# A nanobody against a DUF2141 domain-containing protein from Caulobacteraceae

Target sequence: MLFLAAALLLLTTQAAPADSSVVVTFETGARTGSVMVALYDSEAAYNGGPAVARLAVPADGPVVARFDHLPAGDYAVKAFHDVNGDGRMNANPFGIPIEPYAFSNNAVGNMGPARWAAARFPVSGQTAQTISIR

Starting nanobody, numbered sequentially along the chain: QVQLQESGGGLVQSGGSLRLSCAASRNDQAWNNIGWYRQAPGNQRELVASIYNRAINNYVDSVKGRFTISRDIAENTVYLQMNSLNPEDTAVYYCKGSASFGPRVYVYWGKGTQVTVSS

Folding the sequences together gives this model.
Amino acid sequence: MLFLAAALLLLTTQAAPADSSVVVTFETGARTGSVMVALYDSEAAYNGGPAVARLAVPADGPVVARFDHLPAGDYAVKAFHDVNGDGRMNANPFGIPIEPYAFSNNAVGNMGPARWAAARFPVSGQTAQTISIR
Amino acid sequence: QVQLQESGGGLVQSGGSLRLSCAASRNDQAWNNIGWYRQAPGNQRELVASIYNRAINNYVDSVKGRFTISRDIAENTVYLQMNSLNPEDTAVYYCKGSASFGPRVYVYWGKGTQVTVSS
């Protein structure tokens, strides 16, 4: 009895399944270049760490990014529209991005990027986001 | 289909060292962003270390100076050298990668390897 309960506990803590997904649809203004998409799986990652996944989606057709094989949890998306195709976010001399950028939940920032608390969304199963990036 | 296999876990005393290995079944440039995550019982899976764009290494603050991530491109293998281990490092360690196919990105996880640090 006791040993079976301990074995079951170890099995239930071994791994969380990674069978969730996120589908992000972007509503763009320009049809040139690519939308550069980054998915973050934690606040620490979102605030200067690495994305769990990245994708560039051409803007000359439907702008849909799909992220599969995700564990359930909280996620956030950062994106910018690389309109000129140089692969980086361009900014004016004051450090303000000159290309469209956006965050999950269509969150907006105050004097900077949207905060994790505003951009985060729960993922369990298939989850969708529609993000305006104009 | 990419498959990841971790090895090198085990039981070690506090202050000890372990080296984890992650072998990938394919040598695909879609593996540009690879890393190590860990999960302790009752916690969410957290990042430990990653290699971004084949060259930029990132570490969570709690392991900086103690852990080193590296990659052997010829052997299609990623390593995590773990020094000065303490009981708070006890977790299942997962190798993670991602691959892009058109508008889709698949995230791949290894099965995990247990690391247990005794006092």

Every structure and outcome here is a model's prediction, and none was measured in a laboratory.

## CDR2 and the middle of CDR3

The first mutant combined Y52R in CDR2 with P103R and V107W in CDR3, and its predicted affinity stood far below that of the running best, our starting design. The binder's Tyr52 had rested against the target's Arg54, while its Pro103 and Val107 had formed backbone hydrogen bonds with Arg66 and Asp68 on a target strand. The mutant could not be placed reliably, so we couldn't tell which substitution was responsible.

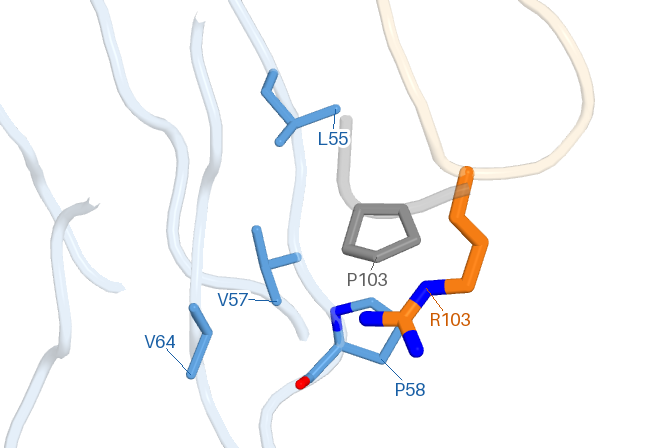
P103R, overlaid on the earlier design's pose near target Leu55, Val57, Pro58 and Val64, with the old side chain gray, the new one orange and the target's residues blue. Here and below, any dashes link polar atoms that lie close in one sampled model; the text goes by what most predictions agree on, which may be fewer bonds.

With S50V, S100P and P103D included, the binder was predicted to underperform the running best badly. Its Ser50 had only grazed the target's Pro50, and its Ser100 the target's Arg54 and Leu55. No dependable pose emerged. Moving a proline within CDR3 could have reshaped the loop, but that was only one possibility among three simultaneous substitutions.

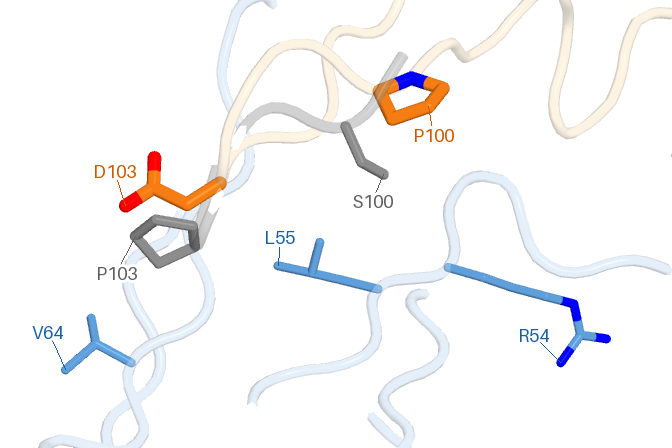
P103D and S100P, with target Arg54, Leu55 and Val64.

The R104T mutant, also in CDR3, was expected to bind about as well as the running best. The binder's Arg104 had formed a salt bridge with the target's Asp68, but it had also sat close to the positive Arg66. Threonine touched both without carrying a charge, so perhaps losing an attraction and a repulsion together evened out. We still had the starting design.

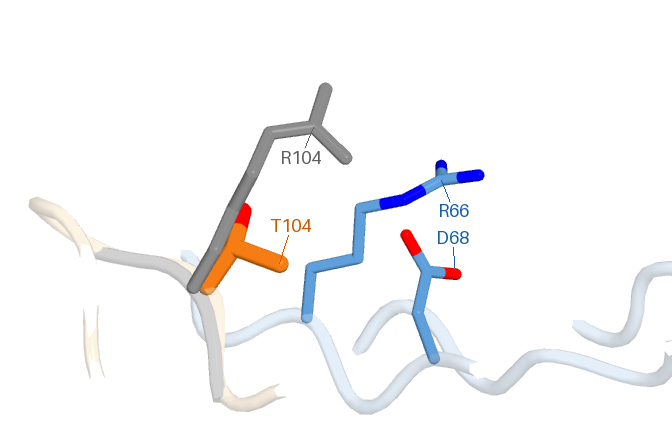
R104T, with target Arg66 and Asp68.

Now take R104L, which was expected to weaken the complex greatly. In place of arginine's contacts with the target's Arg66 and Asp68, we got no trustworthy pose. Threonine had done without the salt bridge, so that loss alone was an unlikely explanation. More plausibly, this spot beside two charged residues suited a polar side chain better than a purely hydrophobic one.

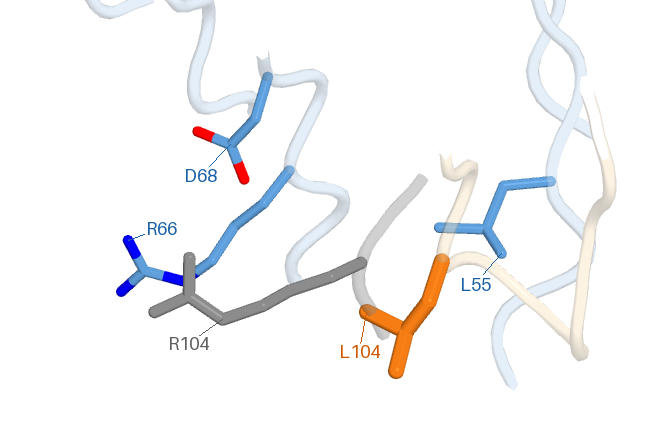
R104L, overlaid on the earlier design's pose near target Leu55, Arg66 and Asp68.

Back in CDR2, predicted affinity after Y52F stood level with that of the running best. Phenylalanine lay against the target's Arg54 just as tyrosine had, and the binder's Val105 picked up a contact with the target's Ala53. The tyrosine hydroxyl apparently contributed little, and the substitution was not kept.

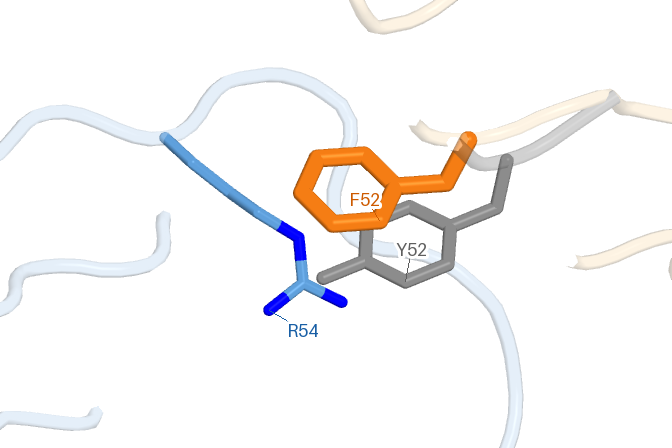
Y52F, with target Arg54.

Carrying S50L, S100D and P103W, the binder was predicted to fall far short of the running best. The two serines had hardly met the target, whereas Pro103 had bonded to the backbone of the target's Arg66. All three side chains grew, and the model found no convincing arrangement. Light contact, it seemed, was no guarantee of room for something bigger.

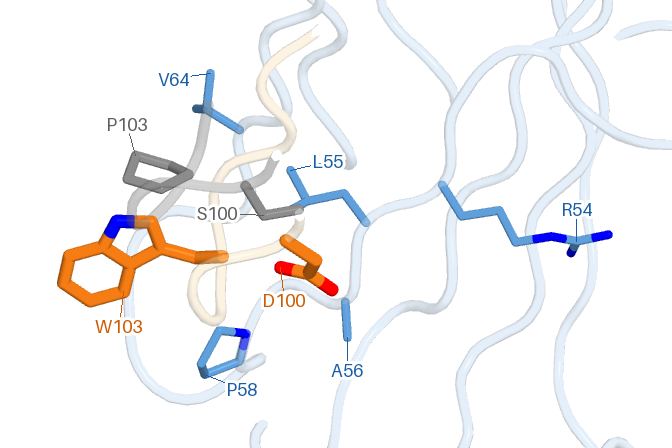
P103W and S100D, overlaid on the earlier design's pose near target Arg54, Leu55, Ala56, Pro58 and Val64.

## The target's Pro50 loop and Arg66–Leu70 strand

The mutant pairing N58F in CDR2 with R104T was expected to bind far more avidly than the running best. The binder's Asn58 had touched only the target's Pro50, but phenylalanine spread across Ala44, Gly49 and Pro50. An aromatic face suits such a patch of small residues and a proline ring. Thr104 again met the target's Arg66 and Asp68.

Nearby, the binder's Tyr52 shifted from the target's Arg54 to Pro50, and framework residues Tyr37 and Arg45 settled against the target's Asp41 and Pro71, respectively. Since R104T alone had been neutral, the phenylalanine probably supplied the gain. Both substitutions entered the new running best.

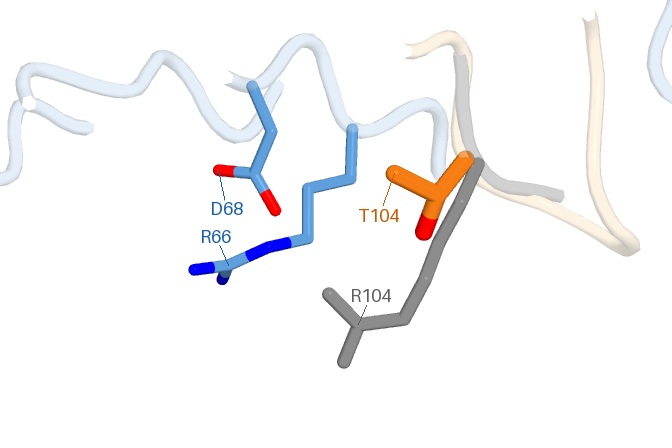
R104T, with target Arg66 and Asp68.

Together, Y52D, Y106I and V107I were expected to strengthen the complex. Asp52 had no lasting contact with the target, and the binder's Ser50 also let go of the target's Pro50. In CDR3, Ile106 kept tyrosine's contact with the target's His69 but dropped the one with Asp68. Ile107 preserved the hydrogen bonds to Asp68 and His69 and added packing against His69.

Isoleucine favors an extended backbone, which may have suited this pairing with a target strand, though no substitution could be credited separately. All three were carried forward.

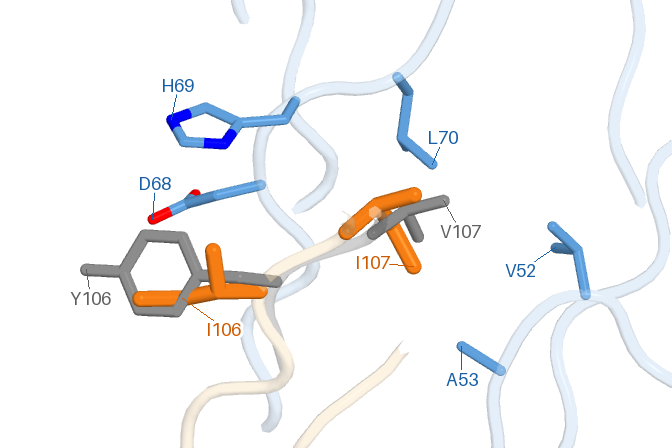
V107I and Y106I, with target Val52, Ala53, Asp68, His69 and Leu70.

## CDR3 along the target's strands

After S98T, P103R and I107W, predicted affinity stood far below that of the running best. Yet look at what the mutant gained. Thr98 bonded to the backbone of the target's Val52, which serine had only brushed. Arg103 reached the target's Val57 and the backbone of Pro62. Trp107 pressed against the target's Leu39, Val52, Ala53, Phe67, His69 and Leu70.

Meanwhile, the binder's Lys96 lost its hydrogen bond to the target's Val52, and its Leu47 came away from the target's Pro50. The binder's own Arg54 also approached the target's Arg54, bringing two positive charges together. The added bulk may have bought local contacts by disturbing the wider fit.

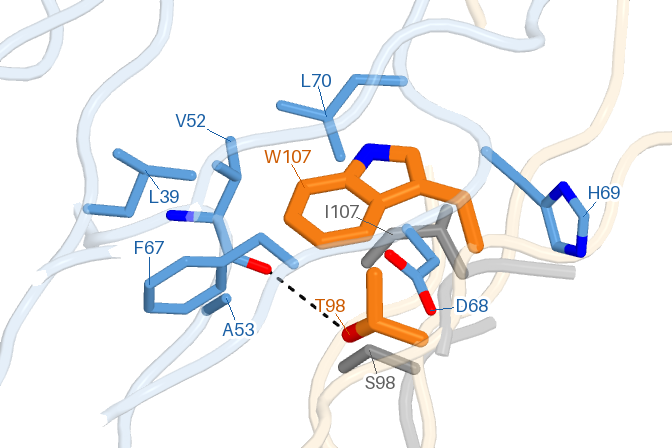
I107W and S98T, with target Leu39, Val52, Ala53, Phe67, Asp68, His69 and Leu70.

With S98N, T104I and I107R in place, the binder was predicted to trail the running best by a wide margin. Its Ser98 had skimmed the target's Val52, its Thr104 had lain against Arg66, and its Ile107 against His69. No reliable pose remained. Position 104 had again turned hydrophobic, and position 107 now brought a charge toward largely nonpolar surroundings. Either could have mattered.

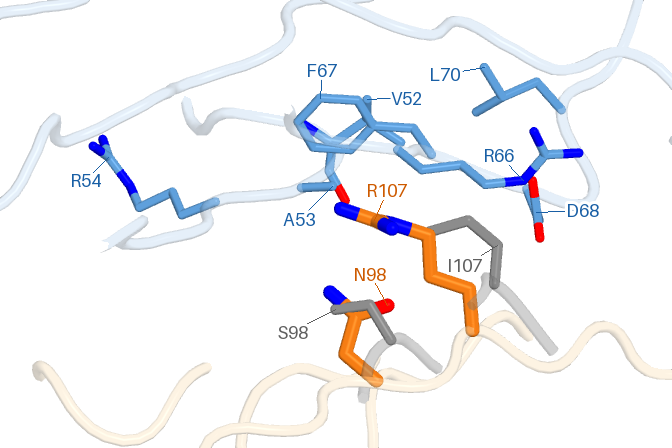
I107R and S98N, overlaid on the earlier design's pose near target Val52, Ala53, Arg54, Arg66, Phe67, Asp68 and Leu70.

The S100R mutant was expected to bind about as well as the running best. Where serine had scarcely reached the target's Arg54 and Leu55, arginine leaned on Leu55, presumably through its hydrocarbon stem. That extra contact brought no evident benefit, and Ser100 stayed.

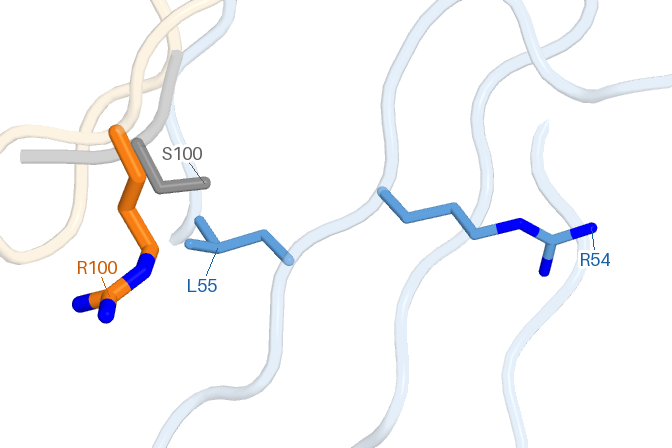
S100R, with target Arg54 and Leu55.

## The Pro50 patch and the Leu55–Phe67 surface

Next came F58K with V105E, a pair expected to weaken the complex severely. The binder's Phe58 had covered the target's Gly49 and Pro50. Its Val105 had nestled against the target's Ala53, Leu55 and Phe67 while bonding to the backbone of Arg66 and Asp68. The mutant had no credible pose. Both substitutions put charges against nonpolar surfaces, where shedding water is costly, so either was a plausible cause.

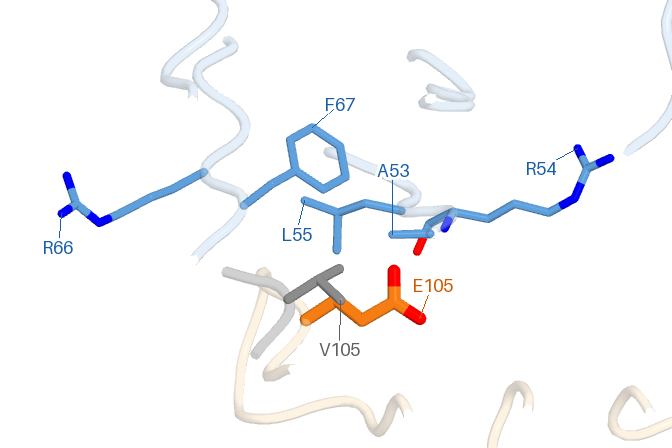
V105E, overlaid on the earlier design's pose near target Ala53, Arg54, Leu55, Arg66 and Phe67.

Predicted affinity after T104I, V105I and I106E stood far below that of the running best. These consecutive binder residues had met the target's Arg66, its Leu55–Phe67 surface and its His69, in that order. The model could not place the mutant with confidence. Hydrophobicity at 104, extra bulk at 105 and a negative charge near the target's Asp68 were all candidates, and we couldn't separate them.

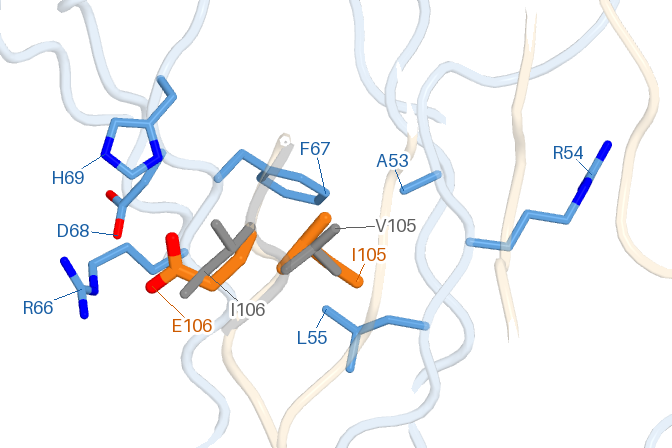
V105I and I106E, with target Ala53, Arg54, Leu55, Arg66, Phe67, Asp68 and His69.

With F58L and S100M included, the binder was predicted to underperform the running best. Leucine held on to the target's Pro50 but lost Gly49, while methionine reached the target's Leu55. Arginine at 100 had made that same contact without consequence, so the likelier cost was losing the broad, flat ring at 58, although this mutant didn't isolate it.

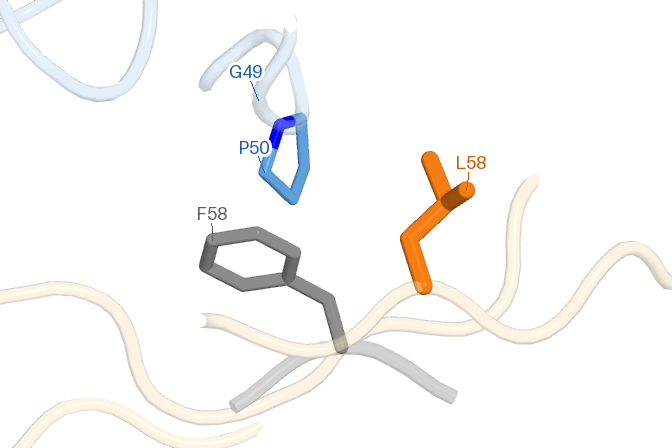
F58L, with target Gly49 and Pro50.

The mutant carrying F58K, I106Q and I107W was expected to bind far less avidly than the running best. It replaced the ring over the target's Gly49 and Pro50 and both isoleucines beside the target's His69, and it yielded no dependable pose. Lys58 and Trp107 had each appeared in poorly faring mutants before, though always in company.

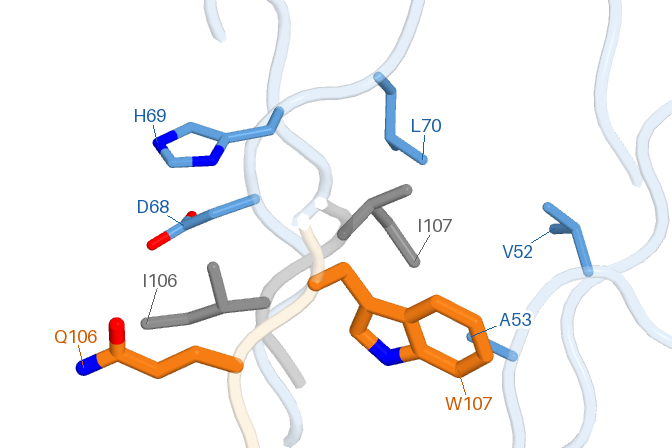
I107W and I106Q, overlaid on the earlier design's pose near target Val52, Ala53, Asp68, His69 and Leu70.

Now consider V105A, which was expected to strengthen the complex. Alanine gave up valine's contact with the target's Ala53 but kept Leu55, Phe67 and the backbone bonds to Arg66 and Asp68. Around it, the binder's Ser100 gained a hydrogen bond to the backbone of the target's Arg54, Pro103 met the target's Val57, and Ile107 met the target's Val52. The smaller side chain probably let the whole loop sit closer. This became the running best.

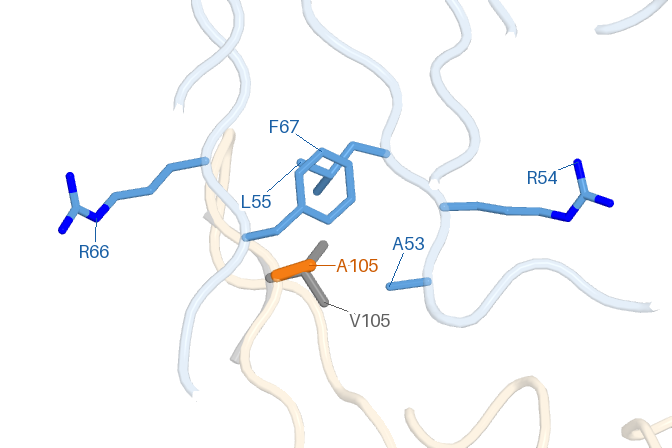
V105A, with target Ala53, Arg54, Leu55, Arg66 and Phe67.

Predicted affinity after P103R alone stood level with that of the running best. Arginine retained proline's contact with the target's Val57 and its backbone bond to Arg66, adding packing on Val64 and a hydrogen bond to the backbone of Pro62. Its flexibility may have offset those gains, and Pro103 stayed. This tolerance suggested that the two earlier mutants containing P103R had suffered from their other substitutions, which in both cases included Trp107, although the backgrounds differed.

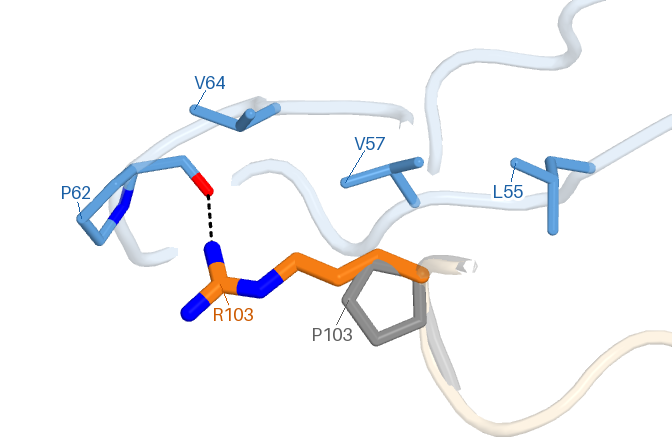
P103R, with target Leu55, Val57, Pro62 and Val64.

## The whole interface

The best design overall carried Y52D, N58F, R104T, V105A, Y106I and V107I. It had a confidently modelled interface and was predicted to bind far better than the starting nanobody.

Final sequence: QVQLQESGGGLVQSGGSLRLSCAASRNDQAWNNIGWYRQAPGNQRELVASIDNRAINFYVDSVKGRFTISRDIAENTVYLQMNSLNPEDTAVYYCKGSASFGPTAIIYWGKGTQVTVSS

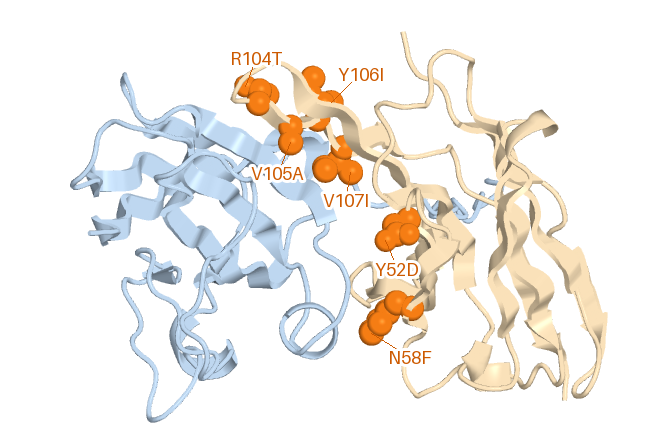
The whole final complex, with the target pale blue, the binder pale orange and the side chains that differ from the start as orange spheres.

So what did this target want? The predictions favored a CDR3 lying along the target's Arg66–His69 stretch, held by backbone hydrogen bonds from binder positions 103, 105 and 107. They preferred a small nonpolar residue at 105, against the target's Leu55 and Phe67, and a polar one at 104, where threonine served as well as arginine. Isoleucines at 106 and 107 suited the area around the target's His69, though they arrived together with Asp52. Binder positions 100 and 103 accepted arginine without benefit.

The predictions also favored an aromatic ring at binder position 58, over the target's Ala44, Gly49 and Pro50. Supporting contacts came from unchanged binder residues: Tyr37 on the target's Asp41, Leu47 on Pro50, Lys96 on Val52, and Arg45 and Trp109 on Pro71.

The clearest thing to avoid was leucine at binder position 104. On the weaker evidence of combined substitutions, the predictions also disfavored isoleucine there, charges at 58 or 105, and tryptophan or arginine at 107. Above all, they favored side chains that let the CDR3 backbone sit snugly, even when a larger residue would have touched more of the target.